# Nanobody design against a cyanobacterial DUF4242 protein

Target, a DUF4242 domain-containing protein from Cyanobacteriota: MVHVVIEATYNPPLNDETMEALEKKITPCLKARNLIWIRSLISRDGRRSVCEYKAADTETVREVYRQIGINVKSAWVAEIVSPD

Starting nanobody, numbered sequentially rather than by an antibody scheme: DVQLVESGGGLVQAGGSLRVSCAASGRTEIVNGMGWFRQAPGKEREFVAAISLKGGSTYYADSVKGRFTISRDSAKNTVYLQMNSLKPEDTAVYYCAAKIGFLPRRLRRPDGYDYWGQGTQVTVSS

The two are predicted to dock like this:
């Protein structure tokens, strides 16, 4: 599996209600597609996210986002560099 | 799939302590949070405690705060609920639950969880 970074946009912007709706929609896809959520960064205005997954490839993550209706700006495989 | 098995329930005197455990097996890498709920006869299942497995944050119902402690053993995929200063009103079936969604605020709500254990009985005698 590889580390995938996916950037998405939201119009209208995310709020508490739409975040909860997204969680409900994506959860079955995480189970079905063997996606492991790592972390998410969401802009304070709710218009953009950068999310990280372990997945088979970028297309797997793109397909999940397409299925649940999230507009993808980019998706790419990353190498992790961190202090631990 | 994720399976959850609770253990450690039993009979204890008021003021006593008990530790219940929840062992997770299967595809545990997808689990982002775990929680404890309880249900007394004739009542609805209520939130007790939860832990975020990514950040380690813990959450407690007001009725148990200061008395109960949730913790995890990451090496064993096991979550514990240490219950101190037990009261007769703590008597219930205690259920473990696992969440694969990412929103921490839904850890307090049963509908935020995707997998449930069978429960373990805790009985507190006066």

All structures and effects described here were computed, and none was measured by experiment.

## The CDR3 tip and CDR1

Round 1 combined F102M and L103N in the binder's CDR3. F102 had packed against target E23, I26 and W37, and L103 against M19, E20 and E23, while both made backbone hydrogen bonds to E23. The pair probably left the binder holding the target far less tightly. No reliable pose emerged, perhaps because a flexible methionine and a polar asparagine made a poorer hydrophobic anchor.

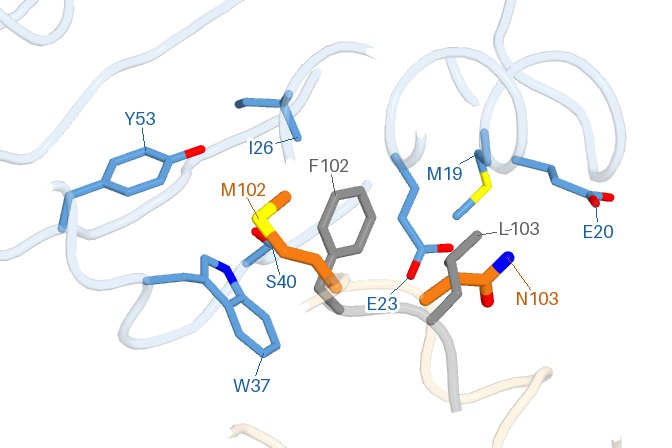
F102M and L103N near target M19, E23 and W37, with old side chains gray, new ones orange and target residues blue. These views use one predicted model apiece and draw its polar contacts as dashes; some don't hold up in repeat predictions, and the text doesn't count them.

Round 2 made R27S in CDR1 and K99R in CDR3. R27 had hydrogen-bonded to target N34 and the K31 backbone, and K99 had formed a salt bridge with E23. This mutant was expected to bind more avidly, and it became the baseline. S27 only grazed N34, while R99 kept the bridge. Elsewhere, binder D114 gained hydrogen bonds to target T27 and K31, though binder R106 lost its bridge to E20. A resettling of CDR3 may explain the gain, which cannot be assigned to either mutation alone.

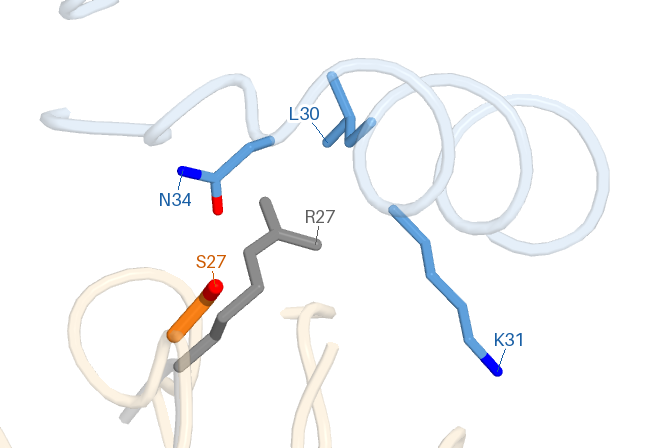
R27S beside target L30, K31 and N34.

Round 3 paired E29V with L103Y. Binder E29 had rested on target I36, and L103 on the helix bearing M19, E20 and E23. The predicted binding outlook was strongly negative. The complex could not be modelled with confidence; tyrosine may have been too bulky for the leucine's place against the helix.

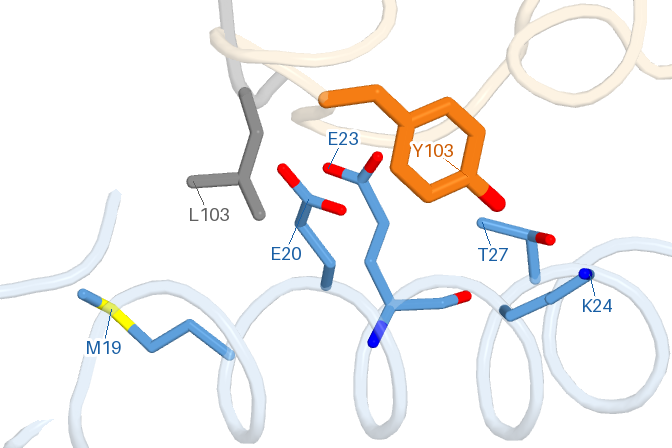
L103Y, laid onto the baseline pose, near target M19, E20 and E23.

Round 4 tried F102W and R106Q. Binder F102 now packed on target W37, while R106 lay along E20, E23 and K24 and formed a salt bridge with E23. Versus the baseline, predicted binding was far worse. With no dependable pose, both an oversized ring and a lost positive charge remained possible causes.

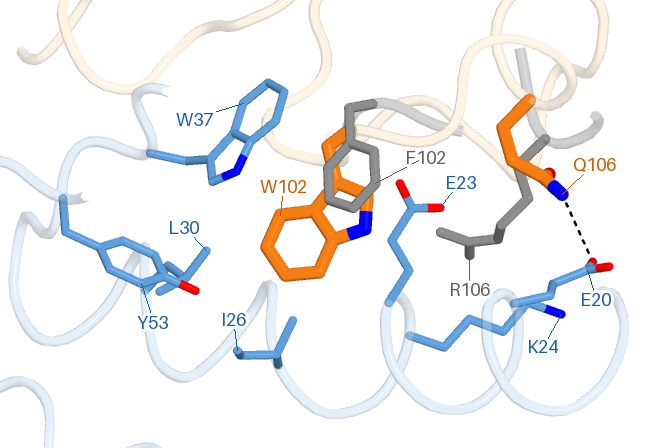
F102W and R106Q near target E20, E23, K24 and W37.

## CDR3 along the target's helical face

Round 5 introduced R106A and D111S. Binder R106 had spanned target E20, E23 and K24, whereas D111 only brushed K24. These mutations probably loosened binding greatly. A106 scarcely reached E23, S111 still brushed K24, and binder R105 stopped packing on E20. The contacts pointed to the missing arginine, since alanine offers neither its reach nor its charge.

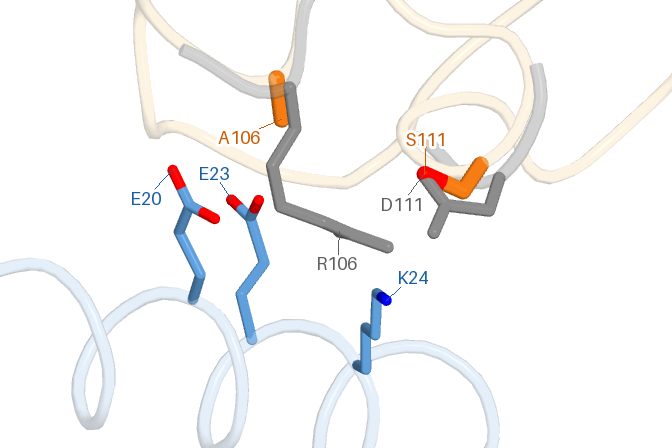
R106A and D111S beside target E20, E23 and K24.

Round 6 made R109V and Y115R. Binder R109 had formed a salt bridge with target E20, and Y115 had packed on K31. The mutant was expected to bind far less avidly than the baseline. No trustworthy pose was found. Plausibly, removing a positive charge near a glutamate and adding one near a lysine both worked against it.

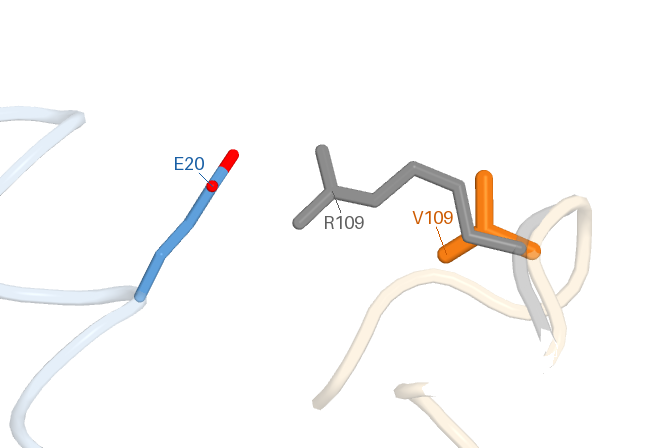
R109V, laid onto the baseline pose, beside target E20.

Round 7 combined F102K and D114S. Binder F102 had leaned on target W37, and D114 had hydrogen-bonded to T27 and, through the backbone, to K31. The computed outlook for binding was sharply negative. The pose was uncertain, but lysine would have brought charge to a hydrophobic contact, and serine may have been too short to reach T27.

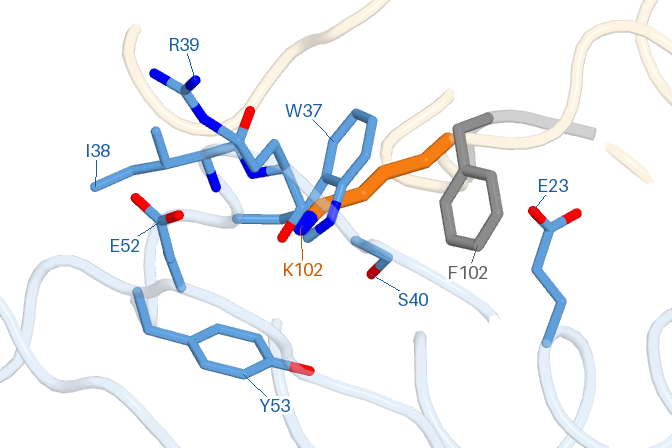
F102K, laid onto the baseline pose, near target E23, W37 and R39.

Round 8 tested R105Y and R106L. Binder R105 had packed on and formed salt bridges with target D16 and E20, while R106 bridged to E23. Against the baseline, the pair was predicted to bind worse. Y105 made no lasting contact, and binder R109 came close to the like-charged target K24. L106 still packed on E20 and E23, which may explain why the loss was milder than with other replacements of R106.

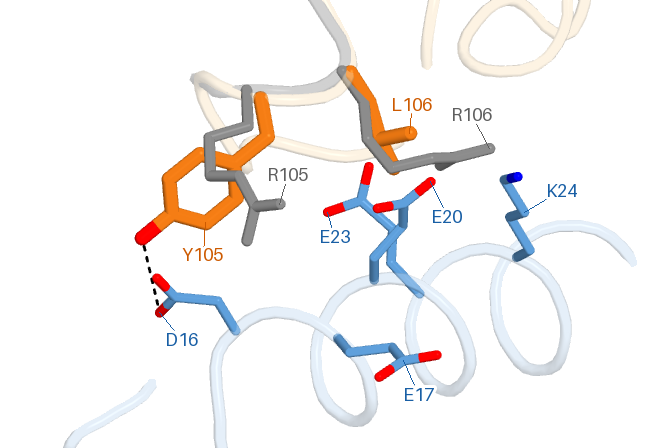
R105Y and R106L near target D16, E20, E23 and K24.

Round 9 brought L103M and R106G, at binder positions that had both lain against target E20 and E23. The result was probably a far weaker binder. M103 kept its contacts with M19 and E23 but not E20, and G106 made no steady contact. Binder R105 also lost its bridge to D16, and D114 its hydrogen bonds, suggesting that the disturbance spread along the loop.

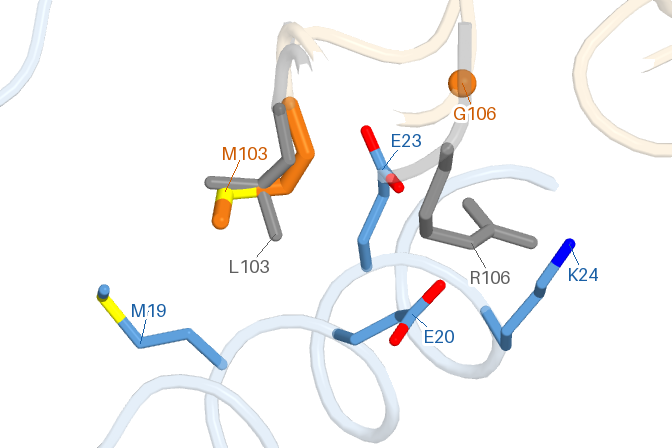
L103M and R106G near target M19, E20, E23 and K24.

Round 10 used R105M and R106Q, replacing binder arginines that had paired with target D16, E20 and E23. The mutant was expected to bind much less avidly. M105 had no stable contact, Q106 packed on and hydrogen-bonded to E20, and binder D114 again lost its hydrogen bonds. Neutral side chains seemed a poor substitute for positive ones on this acidic patch.

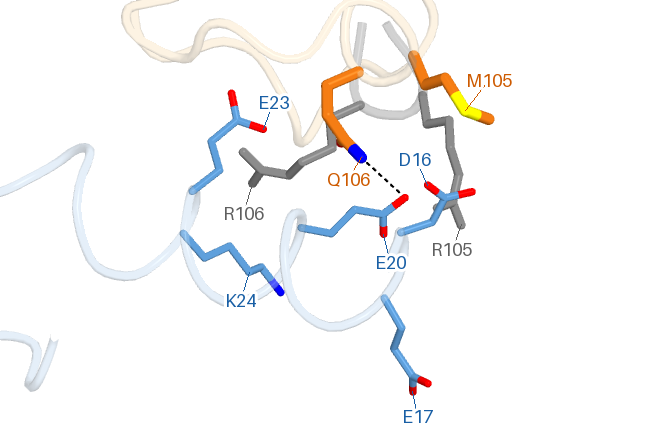
R105M and R106Q near target D16, E20 and E23.

## Around target T27, K31 and W37

Round 11 paired I30L in CDR1 with I100H in CDR3. Binder I30 had packed on target N34, and I100 on target T27, L30 and K31. The predicted binding outlook was very poor. No convincing pose resulted. A polar histidine may have suited the nonpolar contact badly, though the leucine could also have contributed.

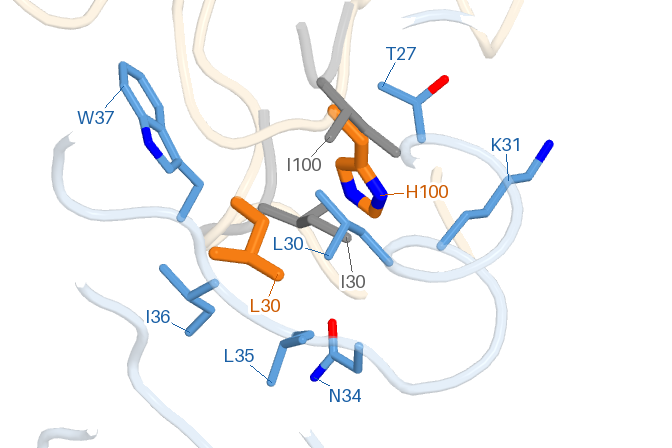
I30L and I100H, laid onto the baseline pose, near target T27, L30, K31 and N34.

Round 12 made G112A and D114E. Binder G112 had no steady contact, while D114 was hydrogen-bonded to target T27 and K31. Versus the baseline, predicted binding was better, and both mutations were carried forward. E114 kept those bonds and also packed on K31, plausibly through its extra methylene. A112 stayed clear of the target but may have stiffened the loop.

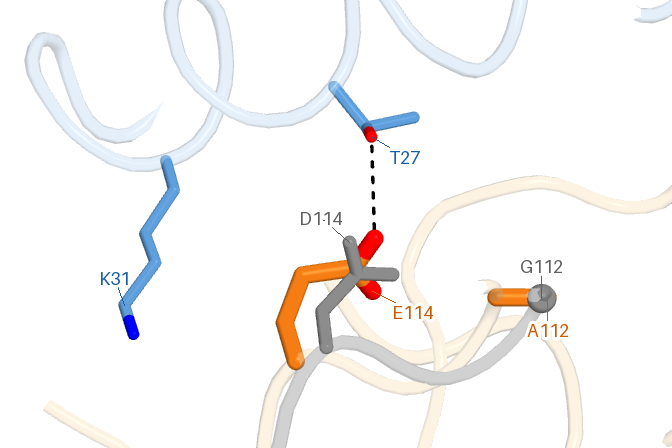
G112A and D114E, shown with target T27 and K31.

Round 13 combined E29D and F102L. Binder E29 had packed on target I36, and F102 on W37, with a backbone hydrogen bond to E23. The pair probably tightened binding, and it entered the baseline. D29 only skimmed I36, while L102 kept the phenylalanine's contacts and added packing on R39. A compact, branched hydrophobe may have fitted this strand better, although its effect was not isolated.

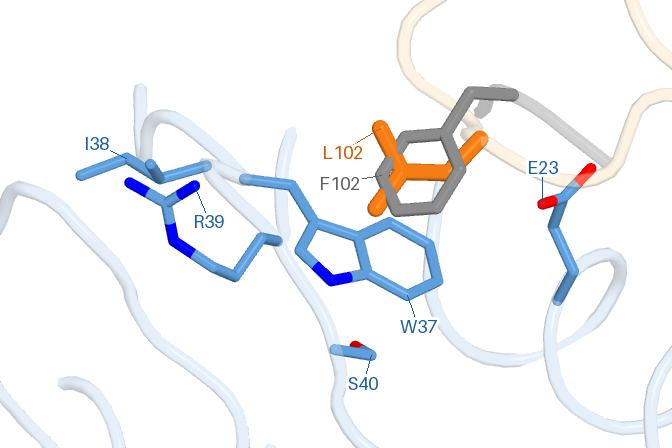
F102L near target E23, W37 and R39.

Round 14 tried D111S and E114D. Binder D111 by now formed a salt bridge with target K24, and E114 engaged T27 and K31. This mutant was expected to bind far less avidly than the baseline. Its pose could not be established. Because aspartate at 114 had served in earlier baselines, suspicion fell on the lost K24 bridge or on the combination.

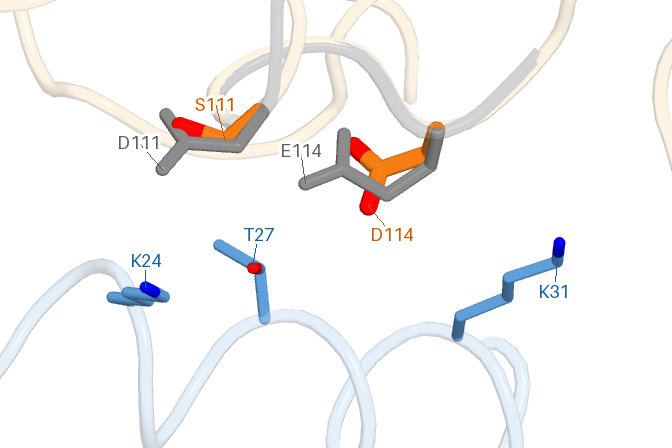
D111S and E114D, laid onto the baseline pose, near target K24, T27 and K31.

Round 15 introduced R106N and E114L, at the binder's links to target E23 and to T27 and K31, respectively. The computed outlook for binding was strongly negative. There was no reliable pose to inspect, but asparagine could not have formed a salt bridge, nor leucine a side-chain hydrogen bond.

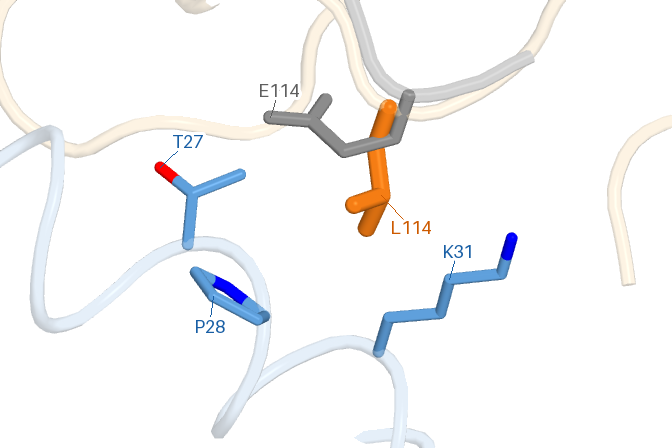
E114L beside target T27, P28 and K31.

## CDR1 near target N34 to W37

Round 16 made D29N and I30L. Binder D29 had skimmed target I36, and I30 had packed on N34 and L35. Relative to the baseline, predicted binding was far worse. N29 packed on I36, but the new leucine lost L35. Binder N32 traded its hydrogen bond to the W37 backbone for packing, binder K54 took up such a bond, and L102 lost R39. Altered branching at position 30 may have shifted the neighboring loops.

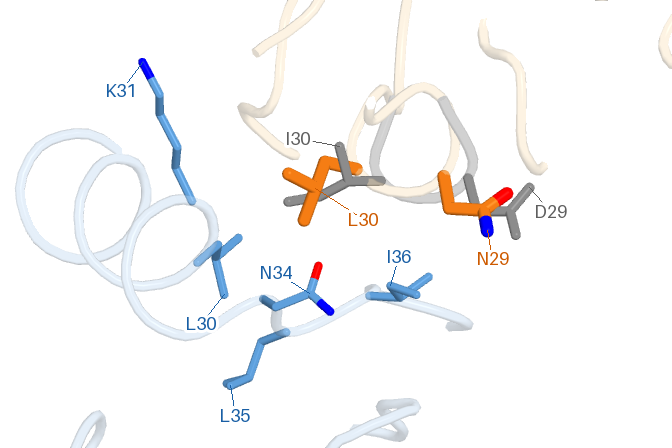
D29N and I30L near target N34, L35 and I36.

Round 17 paired I30L with E114G. Binder I30 had rested on target N34 and L35, and E114 on K31, with a hydrogen bond to T27. These mutations probably weakened binding severely. No credible pose was obtained. Glycine removed the side chain at 114, and leucine at 30 again accompanied a loss, though it was never tested alone.

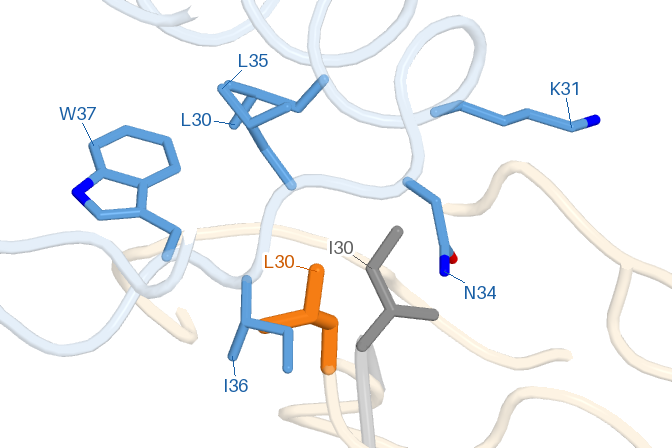
I30L, laid onto the baseline pose, near target N34, L35 and I36.

Round 18 tested S27Q and R106N. Binder S27 had no lasting contact, whereas R106 lay across target E20, E23 and K24. The mutant was expected to bind far less avidly. The pose was again uncertain, and the loss of R106 seemed the likelier cause, since every variant lacking it had fared worse.

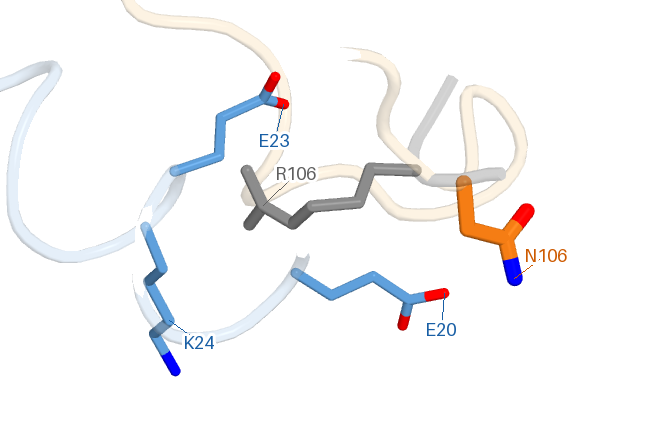
R106N, laid onto the baseline pose, near target E20, E23 and K24.

## The interface as a whole

The best design came from round 13 and carried R27S, E29D, K99R, F102L, G112A and D114E. It had a confidently modelled interface and was predicted to bind far better than the starting nanobody.

Its sequence: DVQLVESGGGLVQAGGSLRVSCAASGSTDIVNGMGWFRQAPGKEREFVAAISLKGGSTYYADSVKGRFTISRDSAKNTVYLQMNSLKPEDTAVYYCAARIGLLPRRLRRPDAYEYWGQGTQVTVSS

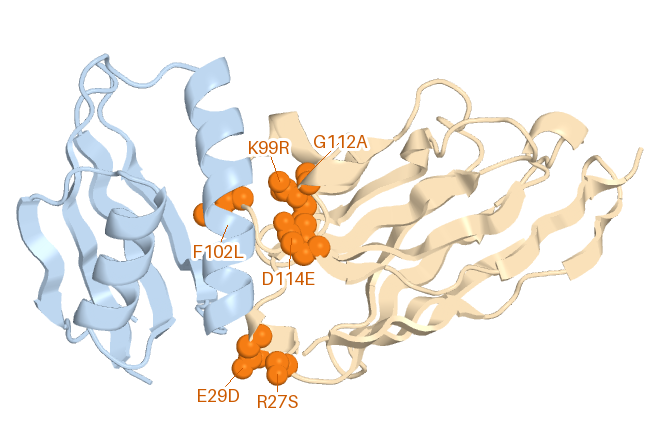
The final complex, with the target pale blue, the binder pale orange and side chains that differ from the start as orange spheres.

The predictions favored a CDR3 that matched the charges of the target's helical face. Binder R99, R105 and R106 met the acidic D16, E20 and E23, while binder D111 paired with K24 and E114 reached T27 and K31, with Y115 also resting on K31. They also favored medium-sized, branched hydrophobes: binder I100 against target T27, L30 and K31, L102 against W37 and R39, and L103 against M19, E20 and E23. In CDR1, I30 packed on target N34 and L35, and N32 hydrogen-bonded to the W37 backbone.

Since all mutations came in pairs, individual preferences remained inferences. The predictions argued most consistently against replacing binder R106. They also disfavored neutralizing 105, 109, 111 or 114, placing polar or larger side chains at 100, 102 or 103, putting arginine at 115, and exchanging isoleucine for leucine at 30.